# Mutating a nanobody against a bacterial DUF4258 protein

The target is a bacterial DUF4258 domain-containing protein, or possibly one domain of it, and the binder is a nanobody.

Target sequence: MKIKFSRHAARRAKLYGIQLSVVEQIIRETNLIIGDQEIIRHIPDMNYPVKIVVAVKNELITVITNYPLKKGT

Starting nanobody: QVQLVESGGGVVQAGGSLRLSCAASGSSGIIIRMAWYRQAPGNVRRLVAAIRVLTGEINYEDSVRGRFTISRDNAENTVSLQMNSLKPEDTAIYYCNVKFYDEGAGRFLNSWGQGTQVTVSS

Here is the predicted structure of the unmutated complex.
């Protein structure tokens, strides 16, 4: 399994204080199928759940974006 | 809303070439995949070529492999299809398709162009 972050996803993670290692662990623990998917997960040190948007093909998982789901979003 | 405008279609003799272009305009999210489809009269719309933006992966329908080339210009959000060695069986309406992720709507969306006619005479 190979996980790559798009430039946008990496920039968003830095902006929102989302650790990339945590996003990688969530992806490894999630049962994903081939295709474009969303993951929503609560992270202990964050006030909001985080959405992680991925593209899955074979052994490669590309993180398209990631951001917190703040109230009203 | 994302609007797609195709151009470059027309009538050409067998063995000739055409270049289709598709420009995306309006508010768009993160572009994931750009593609060309075609539909001949009485048939279903079928994939011709696609490019995945983040990986650069390209896929072609077998019948066009080696004759058609899909390419993308990052600066202009434009996808092109260079069609060489055209055959009468390539006659169809060609449609541009863009898949993107809209963070505001929180979902994946697809946009389609209105289509451009390509006619290859023998």
């Amino acid at each position: 399994m190979k996980i790559k972050f798009s430039r946008h996803a990496a920039r968003r993670a830095k902006l929102y204080g989302i650790q990339l290692s945590v996003v990688e662990q969530i992806i490894r623990e999630t049962n994903l199928i081939i295709g474009d998917q969303e993951i929503i997960r609560h992270i202990p040190d964050m006030n909001y759940p985080v959405k992680i948007v991925v593209a899955v093909k074979n052994e490669l998982i590309t993180v398209i974006t990631n951001y917190p789901l703040k109230k009203g979003t | 809303q994302v609007q797609l405008v195709e151009s470059g279609g027309g009538v050409v003799q067998a063995g000739g070439s055409l270049r289709l272009s598709c420009a995306a305009s309006g508010s768009s999210g993160i572009i994931i995949r750009m593609a060309w489809y075609r539909q001949a009269p009485g048939n279903v719309r079928r994939l011709v070529a696609a490019i995945r933006v983040l990986t650069g992966e390209i896929n072609y329908e077998d019948s066009v492999r080696g004759r058609f080339t899909i390419s993308r210009d990052n600066a202009e959000n434009t996808v092109s299809l260079q069609m060489n060695s055209l055959k009468p069986e390539d006659t169809a309406i060609y449609y541009c398709n863009v898949k993107f992720y809209d963070e505001g709507a929180g979902r994946f969306l697809n946009s389609w162009g209105q289509g451009t006619q390509v006619t290859v005479s023998s």

The site spans the target's strands (including Asp36, Glu38, Lys51, Val53, Ile64, Thr65 and Tyr67), helical His8 and Arg12, and loop residues Ser6 and Lys57. Numbering is sequential along each chain and follows no antibody scheme.

Every structure here, and every verdict on whether binding rises or falls, is computed rather than measured. Each mutant is made from, and compared with, the template: the best design so far. All mutations are in the binder's CDR loops.

## Isoleucine 32 to leucine, tyrosine 101 to serine, glutamate 103 to aspartate, phenylalanine 108 to tryptophan

In the model, do these mutations tighten or loosen the complex?

Prediction: They loosen it greatly, leaving no reliable pose. In the template's CDR3, Tyr101 hydrogen-bonds to the target's Glu38, Lys51 and Tyr67, while Glu103 forms a salt bridge with its Arg12. Serine and aspartate may be too short for these jobs, though no mutation is tested alone.

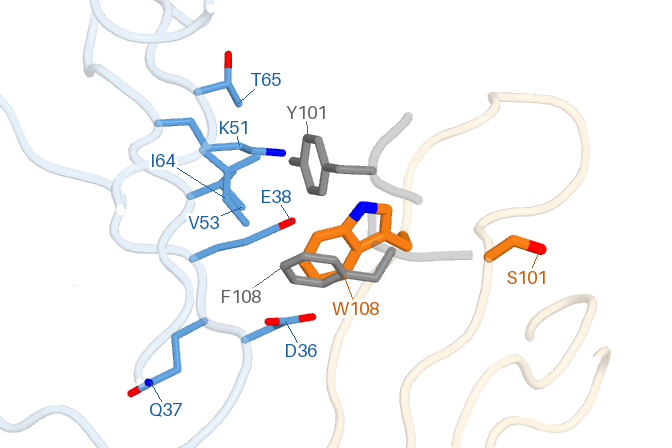
Phenylalanine 108 to tryptophan and tyrosine 101 to serine near the target's Glu38 and Val53, with old side chains gray, new ones orange and target residues blue. In every panel, a dashed line is a polar contact in that particular model; only those that persist from model to model count as bonds in the text.

## Isoleucine 32 to leucine, tyrosine 101 to leucine, glycine 106 to methionine, phenylalanine 108 to isoleucine

Would you expect a stronger or weaker binder?

Prediction: Much weaker, with no dependable placement. The template's Tyr101 and Phe108 both rest against the target's Val53, and Phe108 also meets its Asp36 and Gln37. The replacements are greasy, but probably cannot reproduce the rings' flat surfaces or tyrosine's hydrogen bonds.

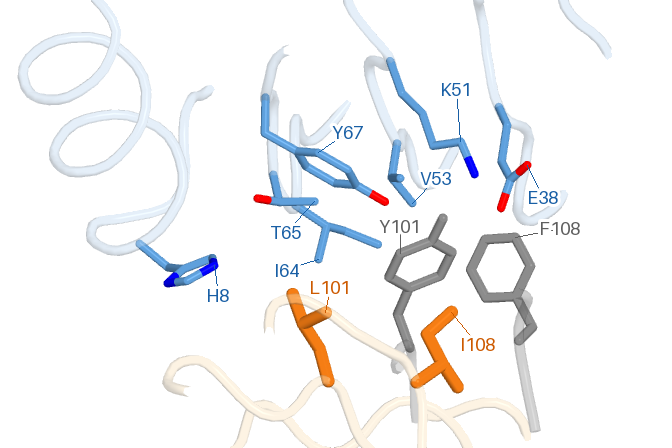
Tyrosine 101 to leucine and phenylalanine 108 to isoleucine near the target's Lys51 and Val53.

## Isoleucine 32 to leucine, arginine 52 to glutamine, tyrosine 101 to leucine, glutamate 103 to leucine

Do these mutations damage modelled binding?

Prediction: They do, severely, and the pose becomes uncertain. Gone are the charges that pair Arg52, in CDR2, with the target's Asp36 and Glu103 with its Arg12. Leucine side chains also cannot hydrogen-bond, which plausibly adds to the cost.

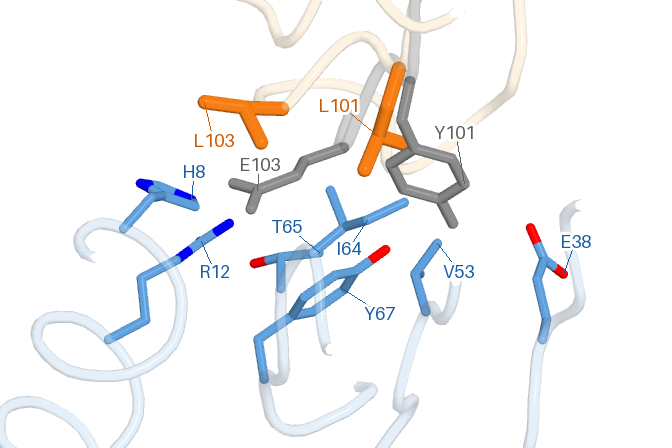
Tyrosine 101 and glutamate 103 to leucine near the target's Arg12 and Glu38.

## Arginine 33 to lysine, threonine 55 to aspartate, glutamate 57 to aspartate, lysine 99 to serine

Does the modelled binder hold on any differently?

Prediction: Yes, it loses much of its hold. Binder Asp57 keeps a salt bridge to the target's Lys57, which Asp55 only grazes. However, Ser99 loses lysine's bridge to the target's Asp36, and binder Arg52 also leaves that acid, ending up near the like-charged Lys57. Abandoning Asp36 may be the main cost.

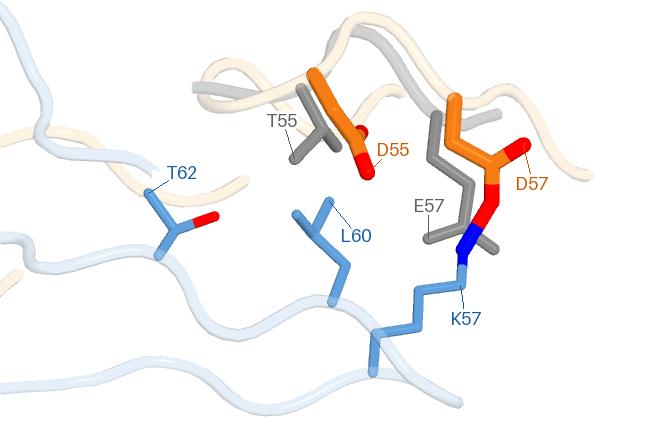
Glutamate 57 and threonine 55 to aspartate near the target's Lys57 and Leu60.

## Isoleucine 30 to valine, arginine 52 to aspartate, leucine 54 to phenylalanine, glutamate 57 to aspartate

Does this mutant show enhanced predicted affinity over the template?

Prediction: Yes, enhanced, and it becomes the template. Phe54 meets the target's Ser6, Thr62 and Ile64 as leucine did, perhaps covering them more fully. Asp52 makes no steady contact, but binder Arg33 takes over the bridge to the target's Asp36. Val30, in CDR1, keeps the target's His8 and Ile64 while releasing Thr65, and Asp57 stays paired with the target's Lys57. The credit is shared.

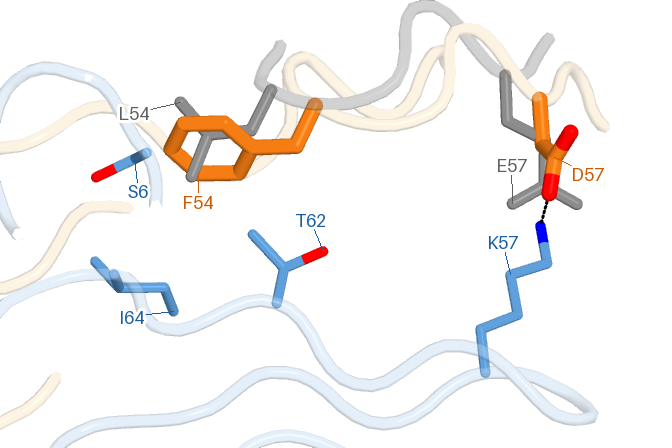
Leucine 54 to phenylalanine and glutamate 57 to aspartate near the target's Lys57 and Ile64.

## Aspartate 57 to tyrosine, glutamate 103 to tyrosine, phenylalanine 108 to tryptophan

Do these mutations tighten or loosen the modelled complex?

Prediction: They loosen it sharply, and no trustworthy pose emerges. The acids facing the target's Lys57 and Arg12 become neutral rings, which cannot form salt bridges. Tryptophan may also crowd the target's Val53.

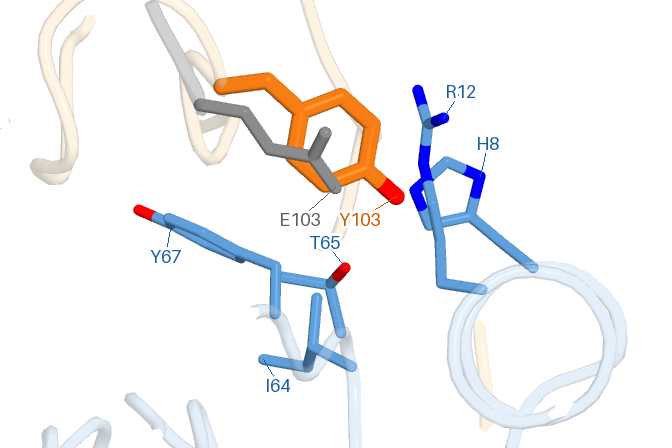
Glutamate 103 to tyrosine, laid onto the template's pose near the target's His8 and Arg12.

## Isoleucine 31 to leucine, isoleucine 58 to threonine, phenylalanine 100 to tyrosine

Would you call the modelled result a stronger or weaker binder?

Prediction: Stronger, so all three mutations carry forward. None of these positions touches the target steadily, before or after, so contacts do not explain the gain. An effect on loop shape is possible.

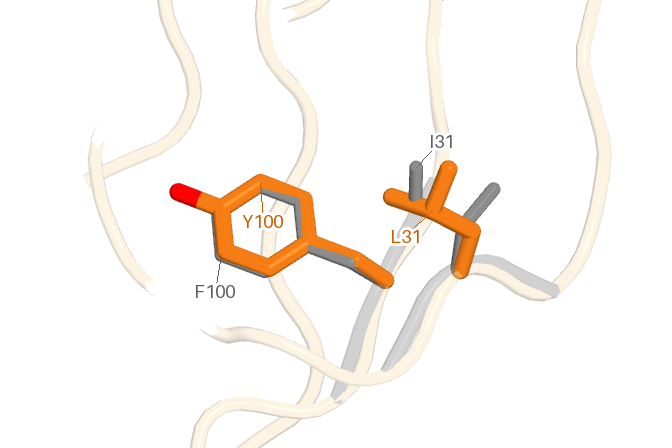
Isoleucine 31 to leucine and phenylalanine 100 to tyrosine, with no target residue close enough to draw.

## Phenylalanine 54 to tyrosine, lysine 99 to glycine, glutamate 103 to methionine

Does this combination harm predicted binding?

Prediction: It does, badly, and the binder cannot be placed reliably. Glycine and methionine remove the charges that pair with the target's Asp36 and Arg12. Those losses could mask any effect of the added hydroxyl at position 54.

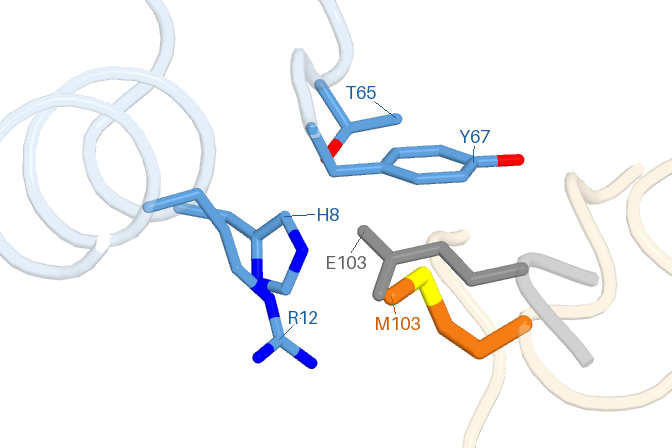
Glutamate 103 to methionine, laid onto the template's pose near the target's Arg12 and Thr65.

## Arginine 33 to lysine, phenylalanine 54 to leucine, aspartate 57 to arginine, phenylalanine 108 to histidine

With this mutant swapped in, does the modelled grip change?

Prediction: Yes, it slips badly, with no settled pose. Arginine puts a positive charge where aspartate paired with the target's Lys57, so repulsion is plausible. Histidine also offers the target's Val53 a smaller, more polar ring.

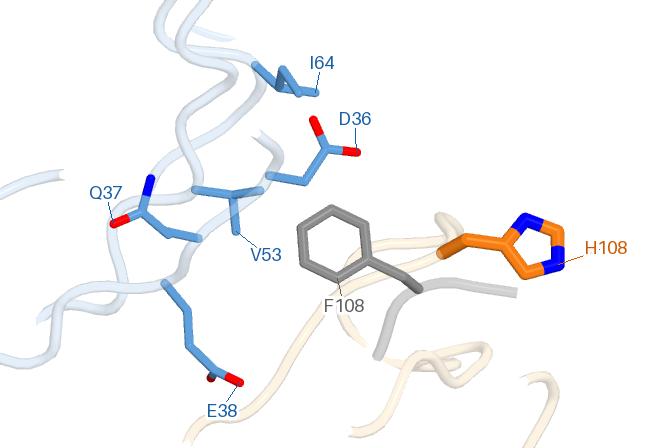
Phenylalanine 108 to histidine near the target's Asp36, Gln37 and Val53.

## Isoleucine 32 to leucine, glutamate 103 to leucine, glycine 106 to glutamine

Is predicted affinity enhanced over the template?

Prediction: No, it is greatly diminished. Leu32 still touches the target's Ile64. Leu103 leans on the target's His8 but loses glutamate's hydrogen bonds to His8 and Thr65 and its bridge to Arg12. Gln106 trades glycine's backbone hydrogen bond with the target's Lys51 for packing against Tyr67. Packing seems a poor substitute for these polar links.

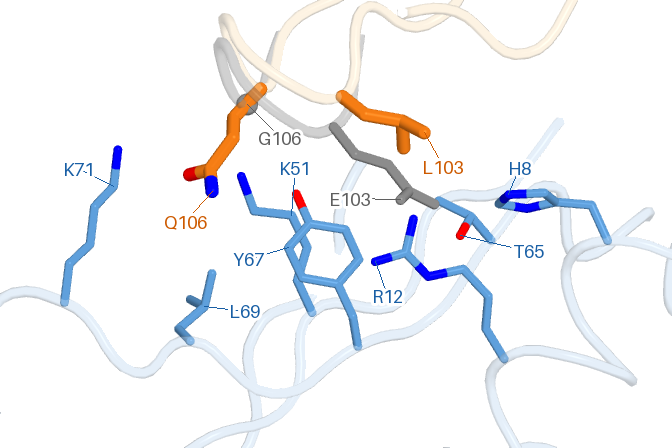
Glutamate 103 to leucine and glycine 106 to glutamine near the target's His8, Lys51 and Tyr67.

## Phenylalanine 54 to leucine, threonine 55 to leucine, glutamate 103 to tryptophan, arginine 107 to asparagine

In the model, does the complex tighten or loosen?

Prediction: It loosens considerably. Trp103 lies against the target's Arg12 and Thr65 without glutamate's polar bonds. Leu54 loses the target's Ile64, and binder Tyr101 stops packing against its Tyr67. Leu55 gains contact with the target's Leu60, apparently too little compensation, while position 107 still only brushes Glu38.

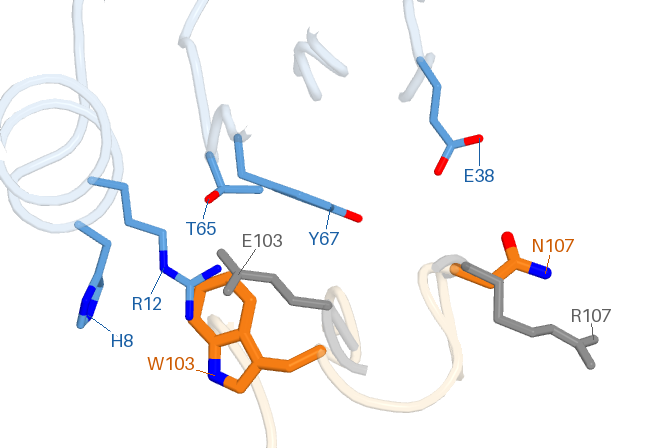
Glutamate 103 to tryptophan and arginine 107 to asparagine near the target's Arg12 and Glu38.

## Phenylalanine 54 to isoleucine, tyrosine 101 to glycine, arginine 107 to leucine

Should we expect a stronger or weaker binder?

Prediction: Far weaker, with the pose in doubt. Glycine removes the whole side chain that lay against the target's Glu38, Val53, Thr65 and Tyr67. That seems likelier to matter than losing the marginal contact of Arg107, though Phe54 loses its ring too.

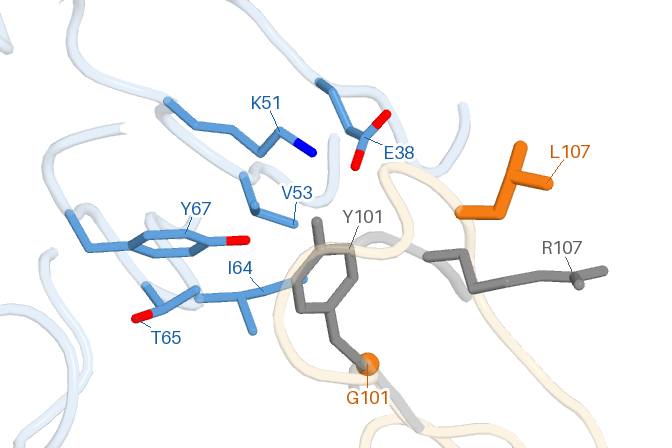
Tyrosine 101 to glycine and arginine 107 to leucine, laid onto the template's pose near the target's Glu38 and Val53.

## Threonine 55 to tryptophan, aspartate 57 to valine, glutamate 103 to methionine

Is computed binding damaged by these mutations?

Prediction: It is, heavily. Where threonine hardly touched, Trp55 reaches the target's Lys2, Lys4 and Leu60 and hydrogen-bonds to Thr62. Yet Val57 and Met103 keep only packing, losing the bridges to the target's Lys57 and Arg12, and binder Arg33 releases its Asp36. The added surface apparently cannot repay the lost charge pairs.

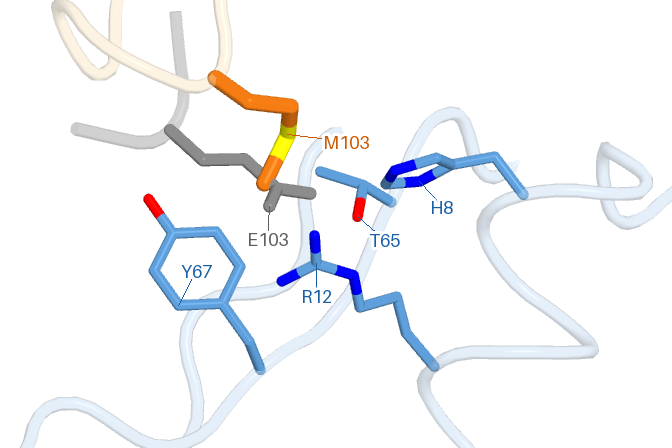
Glutamate 103 to methionine near the target's His8, Arg12, Thr65 and Tyr67.

## Serine 28 to glycine, glycine 29 to proline, threonine 55 to aspartate

Does the binder hold on any differently in the model?

Prediction: Yes, it holds on better, and this mutant becomes the template. Asp55 turns a glancing contact into a salt bridge with the target's Lys57, and binder Asp52 now joins in. Asp55 appeared earlier in a mutant that fared poorly, but there position 52 was arginine and Lys99 was missing, so context probably matters. Gly28 and Pro29 make no steady contact, though they could help by shaping CDR1.

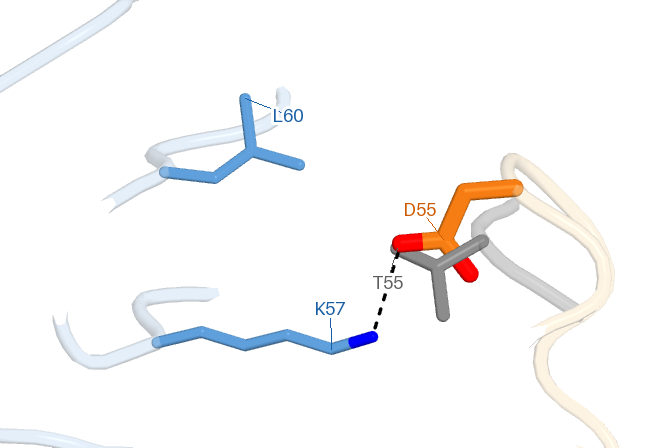
Threonine 55 to aspartate near the target's Lys57 and Leu60.

## Tyrosine 101 to aspartate, glutamate 103 to aspartate, phenylalanine 108 to glutamate

Does this mutant have enhanced predicted affinity?

Prediction: No, it is much diminished, with no credible pose. Acids replace rings that lay beside the target's acidic Glu38 and Asp36 and covered its Val53, probably adding repulsion while removing packing. Asp103 keeps its charge but has less reach.

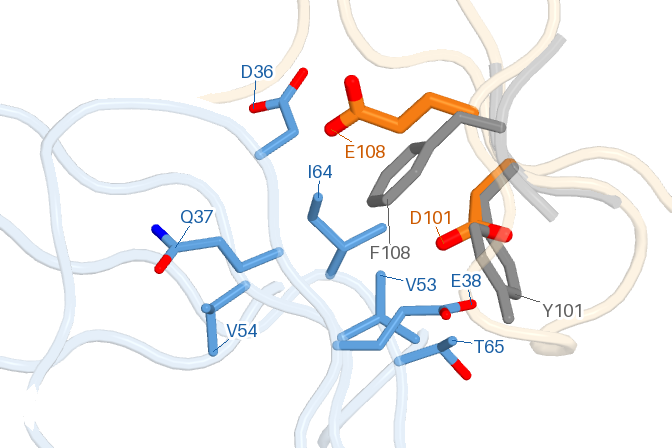
Tyrosine 101 to aspartate and phenylalanine 108 to glutamate, laid onto the template's pose near the target's Asp36 and Glu38.

## Valine 30 to asparagine, phenylalanine 54 to asparagine, lysine 99 to tryptophan, phenylalanine 108 to tyrosine

Do these mutations make the computed complex tighter or looser?

Prediction: Much looser, with no firm placement. Polar asparagines replace side chains that packed against the target's Ile64, and tryptophan cannot form lysine's salt bridge with its Asp36. Either change could contribute.

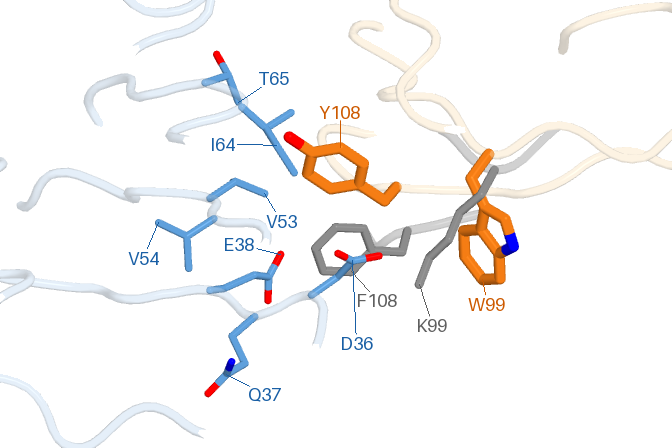
Phenylalanine 108 to tyrosine and lysine 99 to tryptophan, laid onto the template's pose near the target's Asp36 and Val53.

## Valine 30 to serine, isoleucine 32 to valine, phenylalanine 54 to leucine, tyrosine 101 to lysine

Would the modelled result be a stronger or weaker binder?

Prediction: Much weaker, and its pose is unresolved. Positions 30, 32 and 54 all shrink around the target's Ile64, probably thinning that hydrophobic patch. Lys101 might suit the target's Glu38, but it lacks a ring and could repel its Lys51.

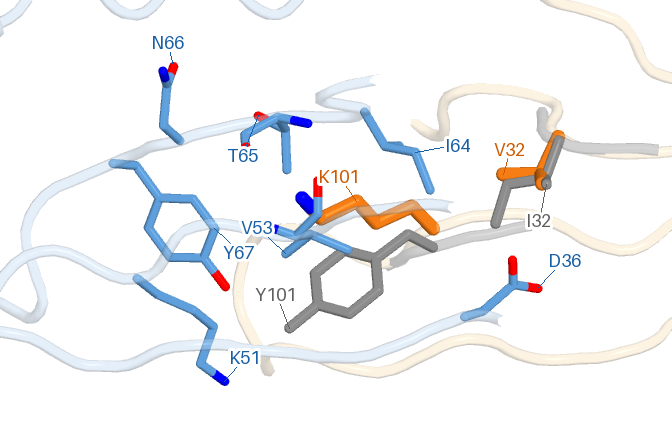
Tyrosine 101 to lysine and isoleucine 32 to valine, laid onto the template's pose near the target's Lys51 and Ile64.

## Valine 30 to isoleucine, aspartate 52 to asparagine, phenylalanine 108 to tyrosine

Do these mutations damage predicted binding?

Prediction: They do, severely. Ile30 regains the target's Thr65, and Tyr108 hydrogen-bonds to the backbone of its Gln37 and Val54. But Asn52 loses the bridge to the target's Lys57, binder Gly106 loses its hydrogen bond to Lys51, and binder Lys99 stops packing against Asp36. The new hydroxyl may shift CDR3, although the lost charge is another candidate.

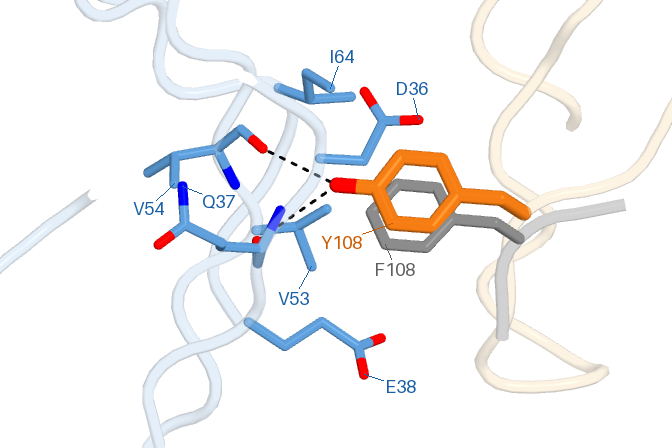
Phenylalanine 108 to tyrosine near the target's Gln37, Val53 and Val54.

## The resulting design

The best design is the template that gained Gly28, Pro29 and Asp55. It also carries Val30, Leu31, Asp52, Phe54, Asp57, Thr58 and Tyr100. It is predicted to bind far better than the start, with a confidently modelled interface.

Final sequence: QVQLVESGGGVVQAGGSLRLSCAASGSGPVLIRMAWYRQAPGNVRRLVAAIDVFDGDTNYEDSVRGRFTISRDNAENTVSLQMNSLKPEDTAIYYCNVKYYDEGAGRFLNSWGQGTQVTVSS

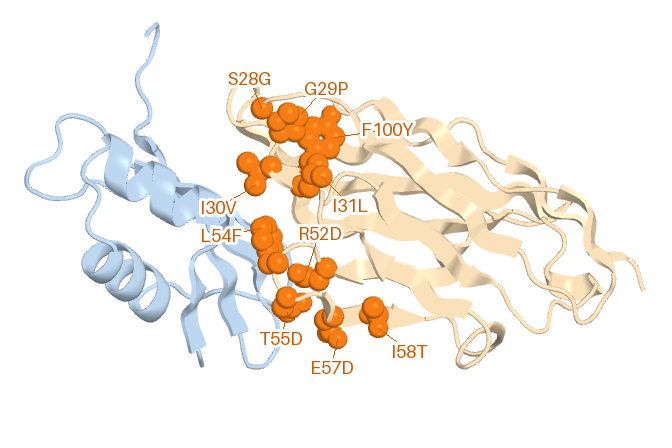
The final complex, with the target pale blue, the binder pale orange and side chains that differ from the start as orange spheres.

## What this target wants

Because mutations always come in groups, these preferences are inferences. The predictions favor keeping CDR3's contacts: a positive Lys99 for the target's Asp36, an aromatic, hydrogen-bonding Tyr101 for its Glu38, Lys51 and Tyr67, and a long, acidic Glu103 for its His8, Arg12 and Thr65. They also favor Gly106, whose backbone bonds to the target's Lys51, and the plain ring of Phe108 over its Val53. Every mutant altering any of these binder positions fares far worse.

In the other loops, the predictions favor hydrophobic Val30, Ile32 and Phe54 around the target's Ile64, and aspartates at binder positions 52, 55 and 57 around its Lys57. They argue against trading salt bridges for bulk, facing a target charge with a like charge, and stripping the rings from positions 101 and 108.